The binding site on this GAD domain-containing protein from Enterobacteriaceae poses a mixed chemical problem. Nonpolar side chains on its strands and loops lie among lysines, arginines and a few acids, so a binder has to cover greasy surface while leaving charged groups a partner or access to water. All structures and binding effects described here are computed, and none has been tested experimentally.

Target sequence: MSLLYLQVRANDPKGRVAALRVPGGASLTRKQIDEYGNFVKIYGAKGLAYIKVNERAKGLEGINSPVAKFLNAEIIEDILDRTAAQDGDMIFFGADNKKIVADAMGALRLKVGKALV

Starting minibinder, 85 residues: QKKYEYIDLSKMSLAELRALFRRYKRKARRFERKIANGEITEEEAYKDEEYDDARGGVAYIRVFYPDEIEDLEDEDDEDDEEDDQ

The predicted pose of the binder on its target:
């Protein structure tokens, strides 16, 4: 399970995005995901977005995300490539200043890793 | 068979973005109140597309436009009557 900082700021006026790929995380329930969103707020993060990767080869057509309507196909392919996402994975995103997002996403990584062991 | 129309938030004015965020928050909180008062269960709410859409909008704007809406995070429920029936 790896934490990756995405530098997509050329197309995003607000800066840094941290992405966490969770192998096999597509099995997480929406309730668990919401609880993770609340968890990152404890560390000062403003929110947590997610993408479930069902069929990596289909790009935008192969994902499920409540934020998909805000993403175009080029953005999705870049995210999937940079995270090395595979079928059945979950990708969480957080954005904020570097310290907050690193602390929040690092803590999330540990919490999710314990839940999936 | 997911069909979606792309929404480019970077094209919205600040006022439009903030209004959209408030609308998503109100919709999400309306479902949360229905859960709390027993009108629907959590399981029913999590299956609802409107609740899912509202939560997605809130989460996305928080992640990618936090400075634009930071002051709105402290607002109590307002205008929730407009979203009722």
């Amino acid at each position: 399970m790896s934490l990756l900082y995405l530098q997509v700021r050329a197309n995003d006026p607000k800066g840094r995005v941290a992405a966490l790929r969770v192998p096999g995380g597509a099995s997480l329930t929406r309730k668990q995901i919401d609880e993770y969103g609340n968890f990152v707020k404890i560390y000062g993060a403003k929110g947590l977005a997610y993408i479930k990767v069902n069929e990596r080869a289909k790009g935008l057509e192969g994902i499920n995300s409540p934020v998909a309507k805000f993403l175009n196909a080029e953005i999705i392919e870049d995210i999937l490539d940079r995270t090395a996402a595979q079928d059945g994975d979950m990708i969480f995103f957080g954005a904020d200043n570097k310290k907050i997002v690193a602390d929040a996403m690092g803590a999330l990584r540990l919490k999710v890793g314990k839940a999936l062991v | 068979q997911k069909k979606y129309e792309y929404i480019d938030l970077s094209k919205m004015s600040l006022a439009e973005l903030r209004a959209l965020f408030r609308r998503y928050k109100r919709k999400a909180r309306r479902f949360e109140r229905k859960i709390a008062n027993g009108e629907i269960t959590e399981e029913e709410a999590y299956k609802d597309e409107e609740y899912d859409d509202a939560r997605g909008g809130v989460a996305y704007i928080r992640v990618f436009y936090p400075d634009e809406i930071e002051d709105l995070e402290d607002e109590d429920d307002e205008d929730d009557e407009e979203d009722d029936q």

The binder begins with Y6, I7, L9, Y24 and Y60 gathered around target F70, and its I7 backbone hydrogen-bonds to that of target K69. Binder V63 and F64 cover a second patch around target V17, L48 and G94, while binder D52, D53 and R55 form salt bridges with target R30, K69 and D34, respectively. Every edit is made on the template, meaning the best binder so far.

## Variant 1: G56E, E70S

In our computational screen, G56E with E70S is predicted to weaken binding. Binder G56, in helix 3, grazes target P66, V67 and F70, so a glutamate may bring bulk and charge into a tight nonpolar space. The other edit shortens a side chain that rests against target K46. The variant cannot be placed reliably, leaving the cause uncertain, and the template stays.

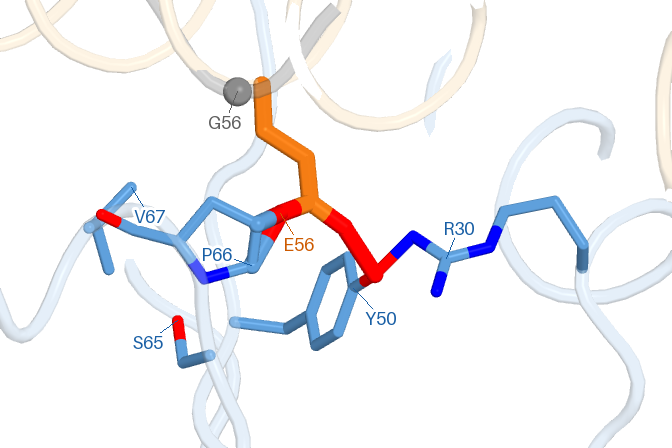
G56E near target P66 and V67, with the old residue in gray, the new side chain in orange and target residues in blue. Here and below, any dashes link polar atoms that lie close in one sampled model; some don't hold up in repeat predictions, and the text doesn't count them.

## Variant 2: Y6W, L9F, Y60F

The Y6W, L9F and Y60F variant is one to drop, with poorer predicted binding. All three positions touch target F70 in the template. The first two edits enlarge loop residues, and the third removes the hydroxyl with which binder Y60 can hydrogen-bond to the target F70 backbone. Crowding or the lost bond could matter, but no dependable complex emerges to distinguish them.

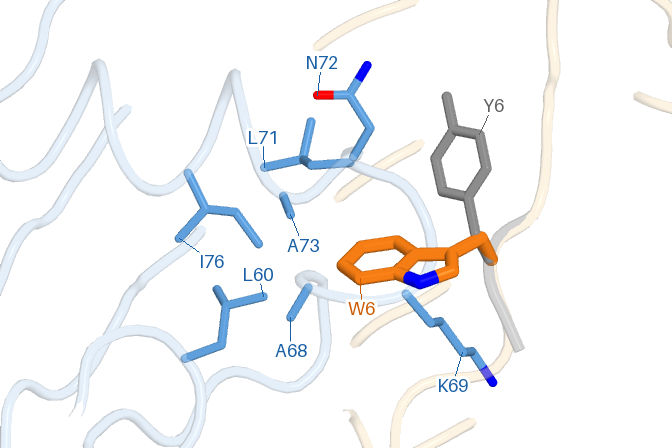
Y6W beside target K69, L71 and N72.

## Variant 3: Y60N, D67E

If Y60N and D67E are made, binding is likely to be poorer, so neither is kept. Binder Y60 lies against target V67, F70 and L71, whereas binder D67 only brushes target K14. Replacing a broad ring with a small polar amide seems the likelier cost, though the variant has no trustworthy bound structure to confirm it.

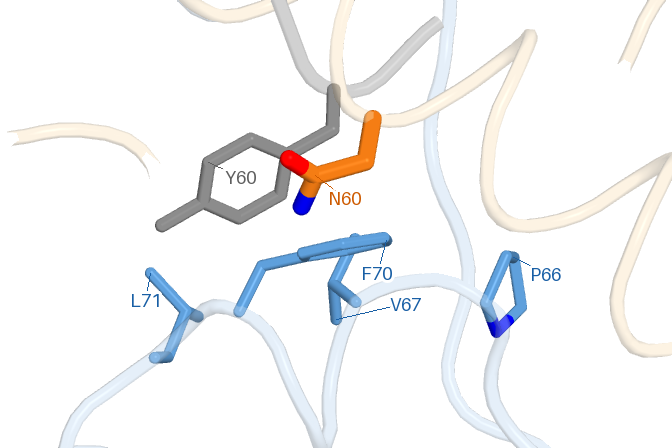
Y60N facing target V67, F70 and L71.

## Variant 4: E5K, D52E

Flag on E5K with D52E: possible affinity gain. Binder E52 keeps the salt bridge to target R30 and now also packs against it, plausibly thanks to glutamate's extra methylene. Loop position 5 skims target K69 with either charge. The contacts point toward D52E without isolating it, and both edits enter the template.

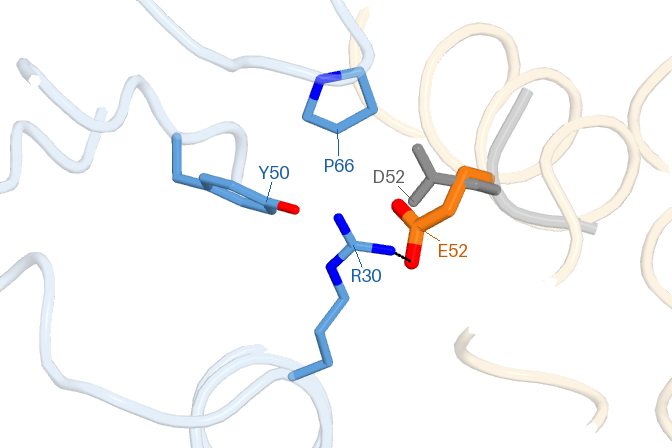
D52E alongside target R30, Y50 and P66.

## Variant 5: D53E, V63L

For D53E with V63L, the computed verdict is neutral. Binder E53 retains the salt bridge to target K69 but gives up a backbone hydrogen bond. Binder L63 still touches target V17 and G94, trading G47 and L48 for F93 and A95. Elsewhere, the binder's N-terminal loop gains contacts while its E70 loses a salt bridge to target K46. These exchanges may cancel, and the template is unchanged.

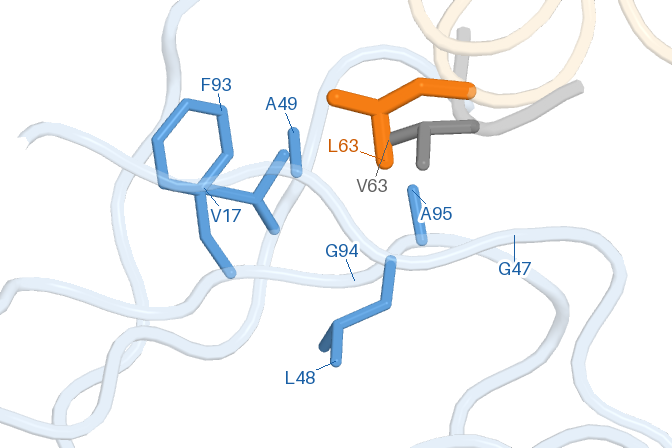
V63L among target V17, L48, F93 and G94.

## Variant 6: G56I, Y60I, R62T

Together, G56I, Y60I and R62T are predicted to weaken binding greatly. They add bulk near target P66, remove the ring covering target V67 and F70, and shorten a side chain lying on target K46 and G47. All three newcomers branch at the beta carbon, which could also strain helix 3. No convincing binding mode results, and the edits are discarded.

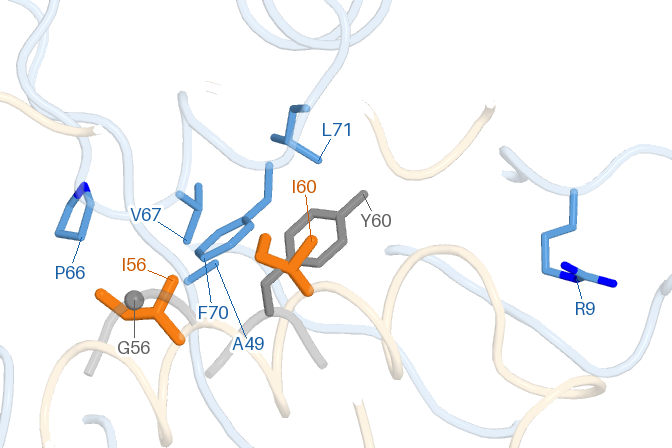
Y60I and G56I near target P66, V67 and F70.

## Variant 7: Y4E, L9I, A59F

The Y4E, L9I and A59F variant is expected to bind worse and is dropped. Binder E4 loses the tyrosine's packing on target A68 and K69, while binder I9 still meets target F70. Binder F59 reaches target G47, L48, A49 and F93, where alanine only grazed L48. However, the binder shifts and its V63 leaves target L48, suggesting that new packing can come at the expense of the existing fit.

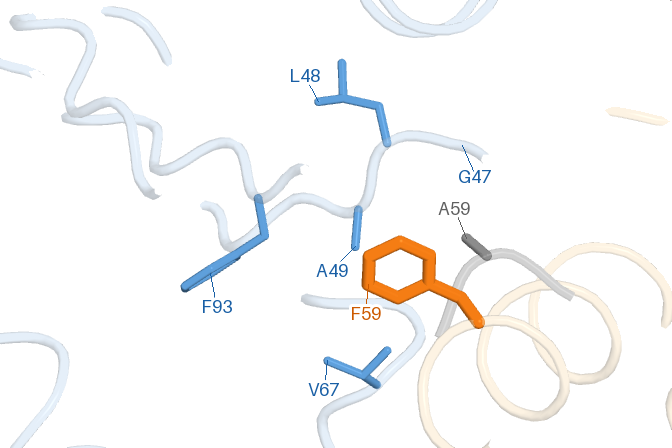
A59F against target G47, L48, A49 and F93.

## Variant 8: K5Y, Y6D, R55I, F64R

With K5Y, Y6D, R55I and F64R, binding is likely to be much poorer, and the template stands. Charges replace two binder rings: Y6, on target F70, L71 and N72, and F64, on target V8, G15 and V17. Burying charge is costly, which may explain the result. Yet the salt bridge to target D34 also goes, and without a reliable complex the blame cannot be divided.

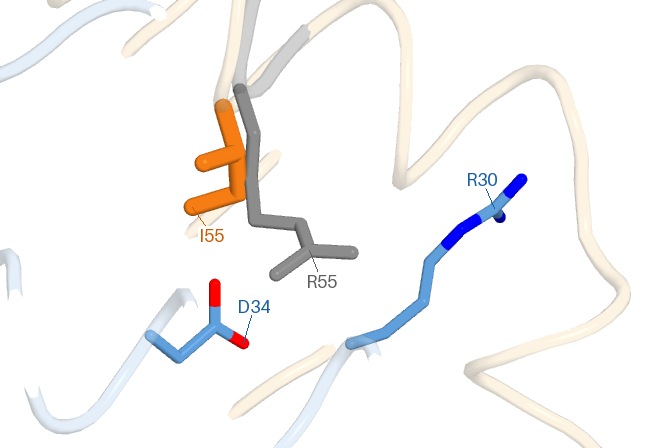
R55I near target R30 and D34, with the variant overlaid on the template's pose.

## Variant 9: D74E

For D74E, the predicted verdict is neutral. Neither acid makes lasting contact with the target from this spot in helix 4, and the charge is conserved, so little change makes chemical sense. The template keeps D74.

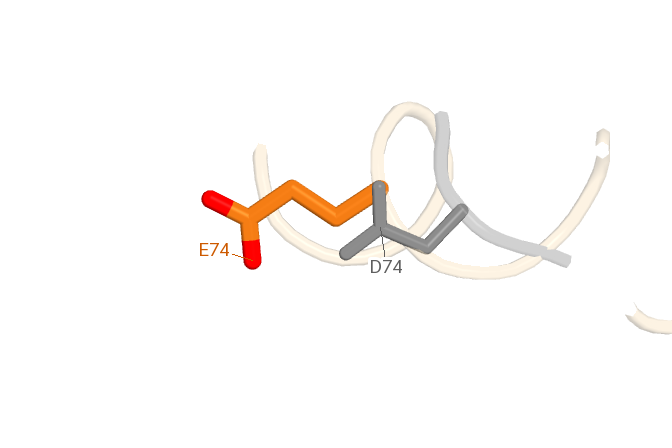
D74E, with no target residue close enough to draw.

## Variant 10: Y6Q, Y24E, Y46Q

Our screen predicts that Y6Q, Y24E and Y46Q sharply weaken binding. Binder Y6 and Y24 both contact target F70, while binder Y46, in helix 2, rests on target R30 and K31 and hydrogen-bonds to D34. Flexible polar side chains probably cannot replace so much aromatic surface. The variant's placement is unresolved, and it is set aside.

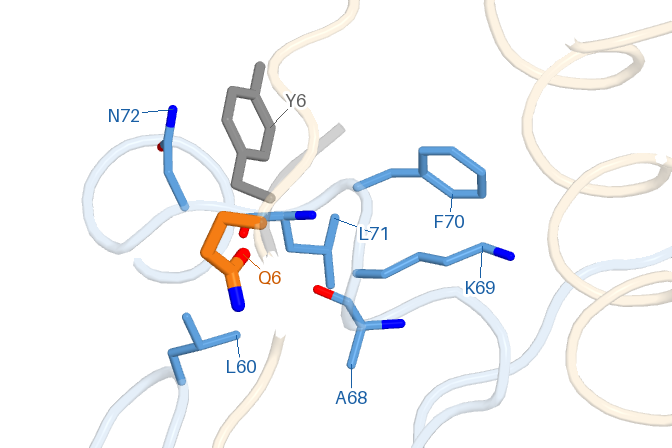
Y6Q next to target F70, L71 and N72.

## Variant 11: Y24V, E52P

The Y24V and E52P variant is a drop, predicted to bind far worse. Valine removes the helix 1 ring that reaches target F70. Proline cannot form the salt bridge to target R30 and, lacking a backbone amide hydrogen, may disrupt helix 3. Either edit could explain why no credible bound arrangement appears.

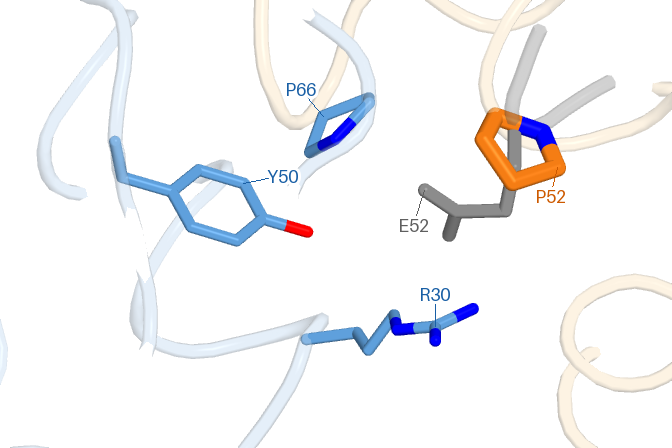
E52P near target R30, Y50 and P66, with the variant superimposed on the template's pose.

## Variant 12: L9V, E42L

If L9V and E42L are made, binding is likely to be better, and both are carried forward. The smaller binder V9 still touches target F70. Binder position 42 gives up its salt bridge to target K31, while binder Y46, in the same helix, gains packing on target D34. A subtle resettling may help, but the contacts do not clearly explain the gain.

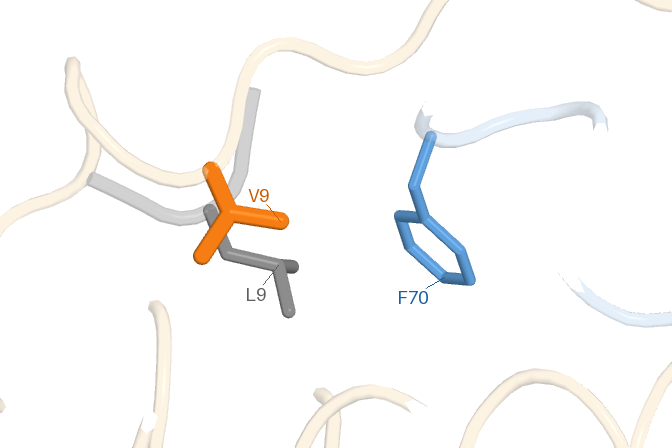
L9V beside target F70.

## Variant 13: E50A

Flag on E50A: a predicted affinity gain, so it joins the template. Neither residue has a persistent target contact, and binder Y4 even loses its packing on target A68, so the contacts offer no explanation. Alanine favors helices and might steady helix 3, which carries much of the interface.

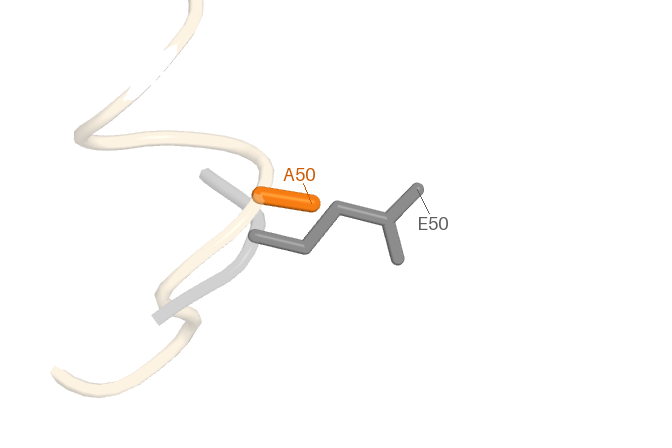
E50A, with no target residue near enough to show.

## Variant 14: Y6F, R55N, R62W

For Y6F, R55N and R62W, the computed verdict is a loss. Binder F6 preserves the packing on target F70, L71 and N72. Binder N55 forfeits the salt bridge to target D34, and position 62 moves from target G47 to A45, K46 and V101. Despite new polar contacts elsewhere, binder Y46 loses its packing on target R30 and hydrogen bond to D34, and binder V63 leaves target L48. These indirect losses may be the cost, and the template stays.

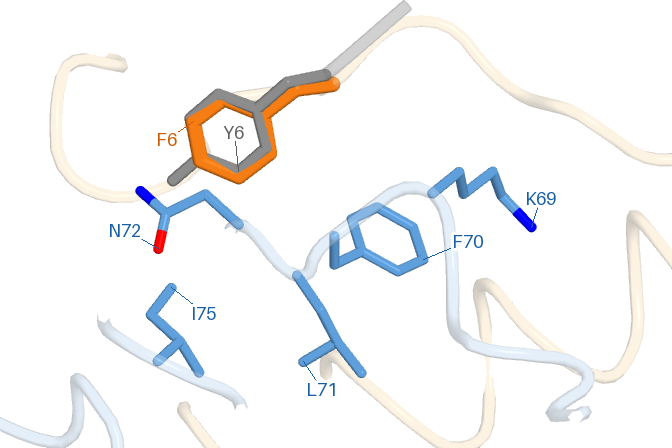
Y6F against target F70, L71 and N72.

## Variant 15: L17Q, K25R, I61F

In the screen, L17Q, K25R and I61F are predicted to strengthen binding. None of these positions steadily touches the target before or after. New packing appears elsewhere, with binder Y4, V63 and P66 meeting target A68, A49 and N97, respectively. The edits may adjust how helices 1 and 3 sit, and all three are adopted.

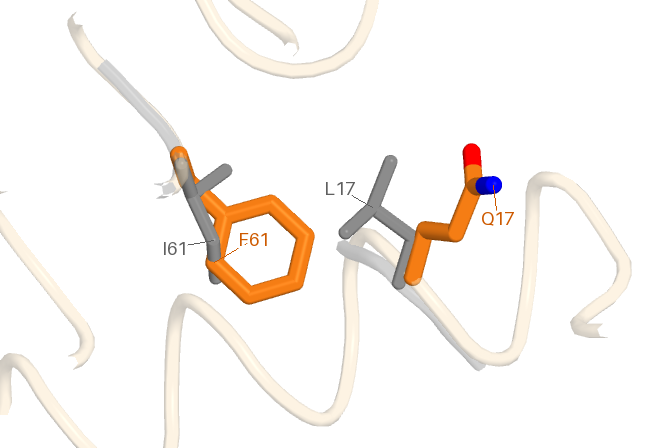
L17Q and I61F, with no target residue within drawing distance.

## Variant 16: K5L, Y24F

The K5L and Y24F variant is dropped, with far worse modeled binding and no reliable placement. Binder K5 has only glancing contact with target K69, while binder Y24 lies on target K69 and F70. Phenylalanine keeps the ring, so the hydroxyl may matter. However, Y24 shows no hydrogen bond to the target, and K5L could also be responsible.

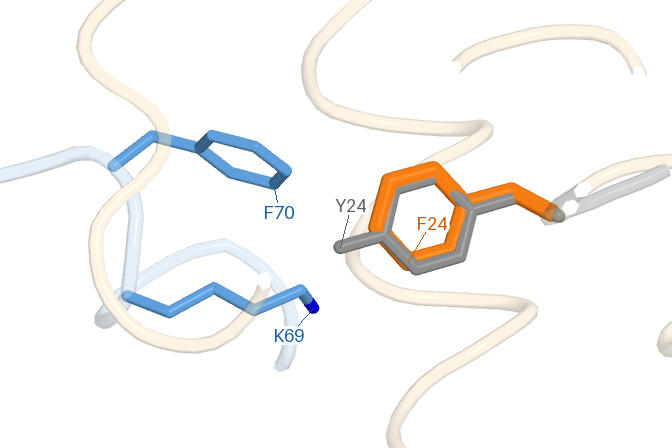
Y24F by target K69 and F70, with the variant laid over the template's pose.

## Variant 17: K3N, Y4M, K27R, R55V

If K3N, Y4M, K27R and R55V are made, binding is expected to improve. Binder M4 keeps contact with target A68 but not L60, and binder positions 3 and 27 have no stable target contact either way. R55V sacrifices the salt bridge to target D34 but removes a positive charge beside target R30. Relief of that repulsion might contribute, although the R55I and R55N variants show that it guarantees nothing. All four edits are kept.

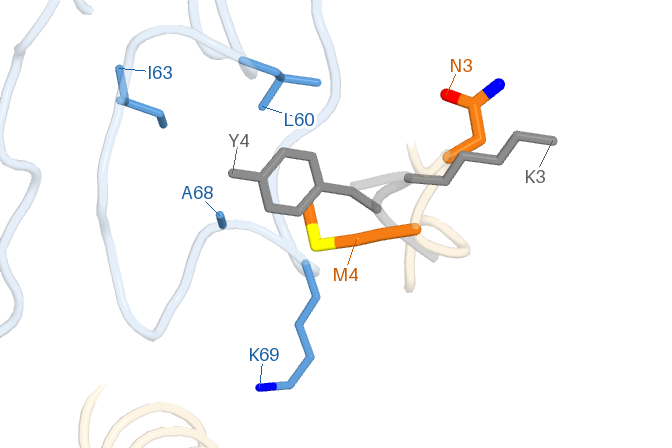
Y4M and K3N near target L60, A68 and K69.

## The resulting design

Variant 17 is the overall best, predicted to bind far better than the starting design.

Final sequence: QKNMKYIDVSKMSLAEQRALFRRYRRRARRFERKIANGEITLEEAYKDEAYEDAVGGVAYFRVFYPDEIEDLEDEDDEDDEEDDQ

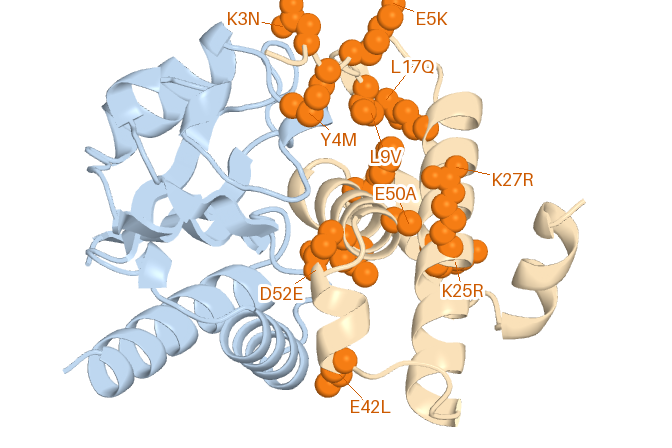
The final complex, with the target in pale blue, the binder in pale orange and side chains that differ from the start as orange spheres.

## What this target wants

The predictions favor surrounding target F70 with binder tyrosines at 6, 24 and 60 and aliphatic residues at 7 and 9, with the I7 backbone paired to target K69. At the second patch, around target V17 and F93, they favor binder valine or leucine at 63 and phenylalanine at 64.

Around these patches, the models place binder acids at 52, 53, 68 and 70 opposite target R30, K69, R9 and K98, respectively, and binder Y46 against target R30, K31 and D34. The salt bridges from binder positions 42 and 55 appear dispensable, and positions away from the target, such as 50, deserve attention too.

The predictions discourage replacing the central aromatic residues with small or charged ones, adding bulk at binder 56 or 59, and putting proline in helix 3. Each caution rests on combined edits, so the contribution of any single position remains an inference.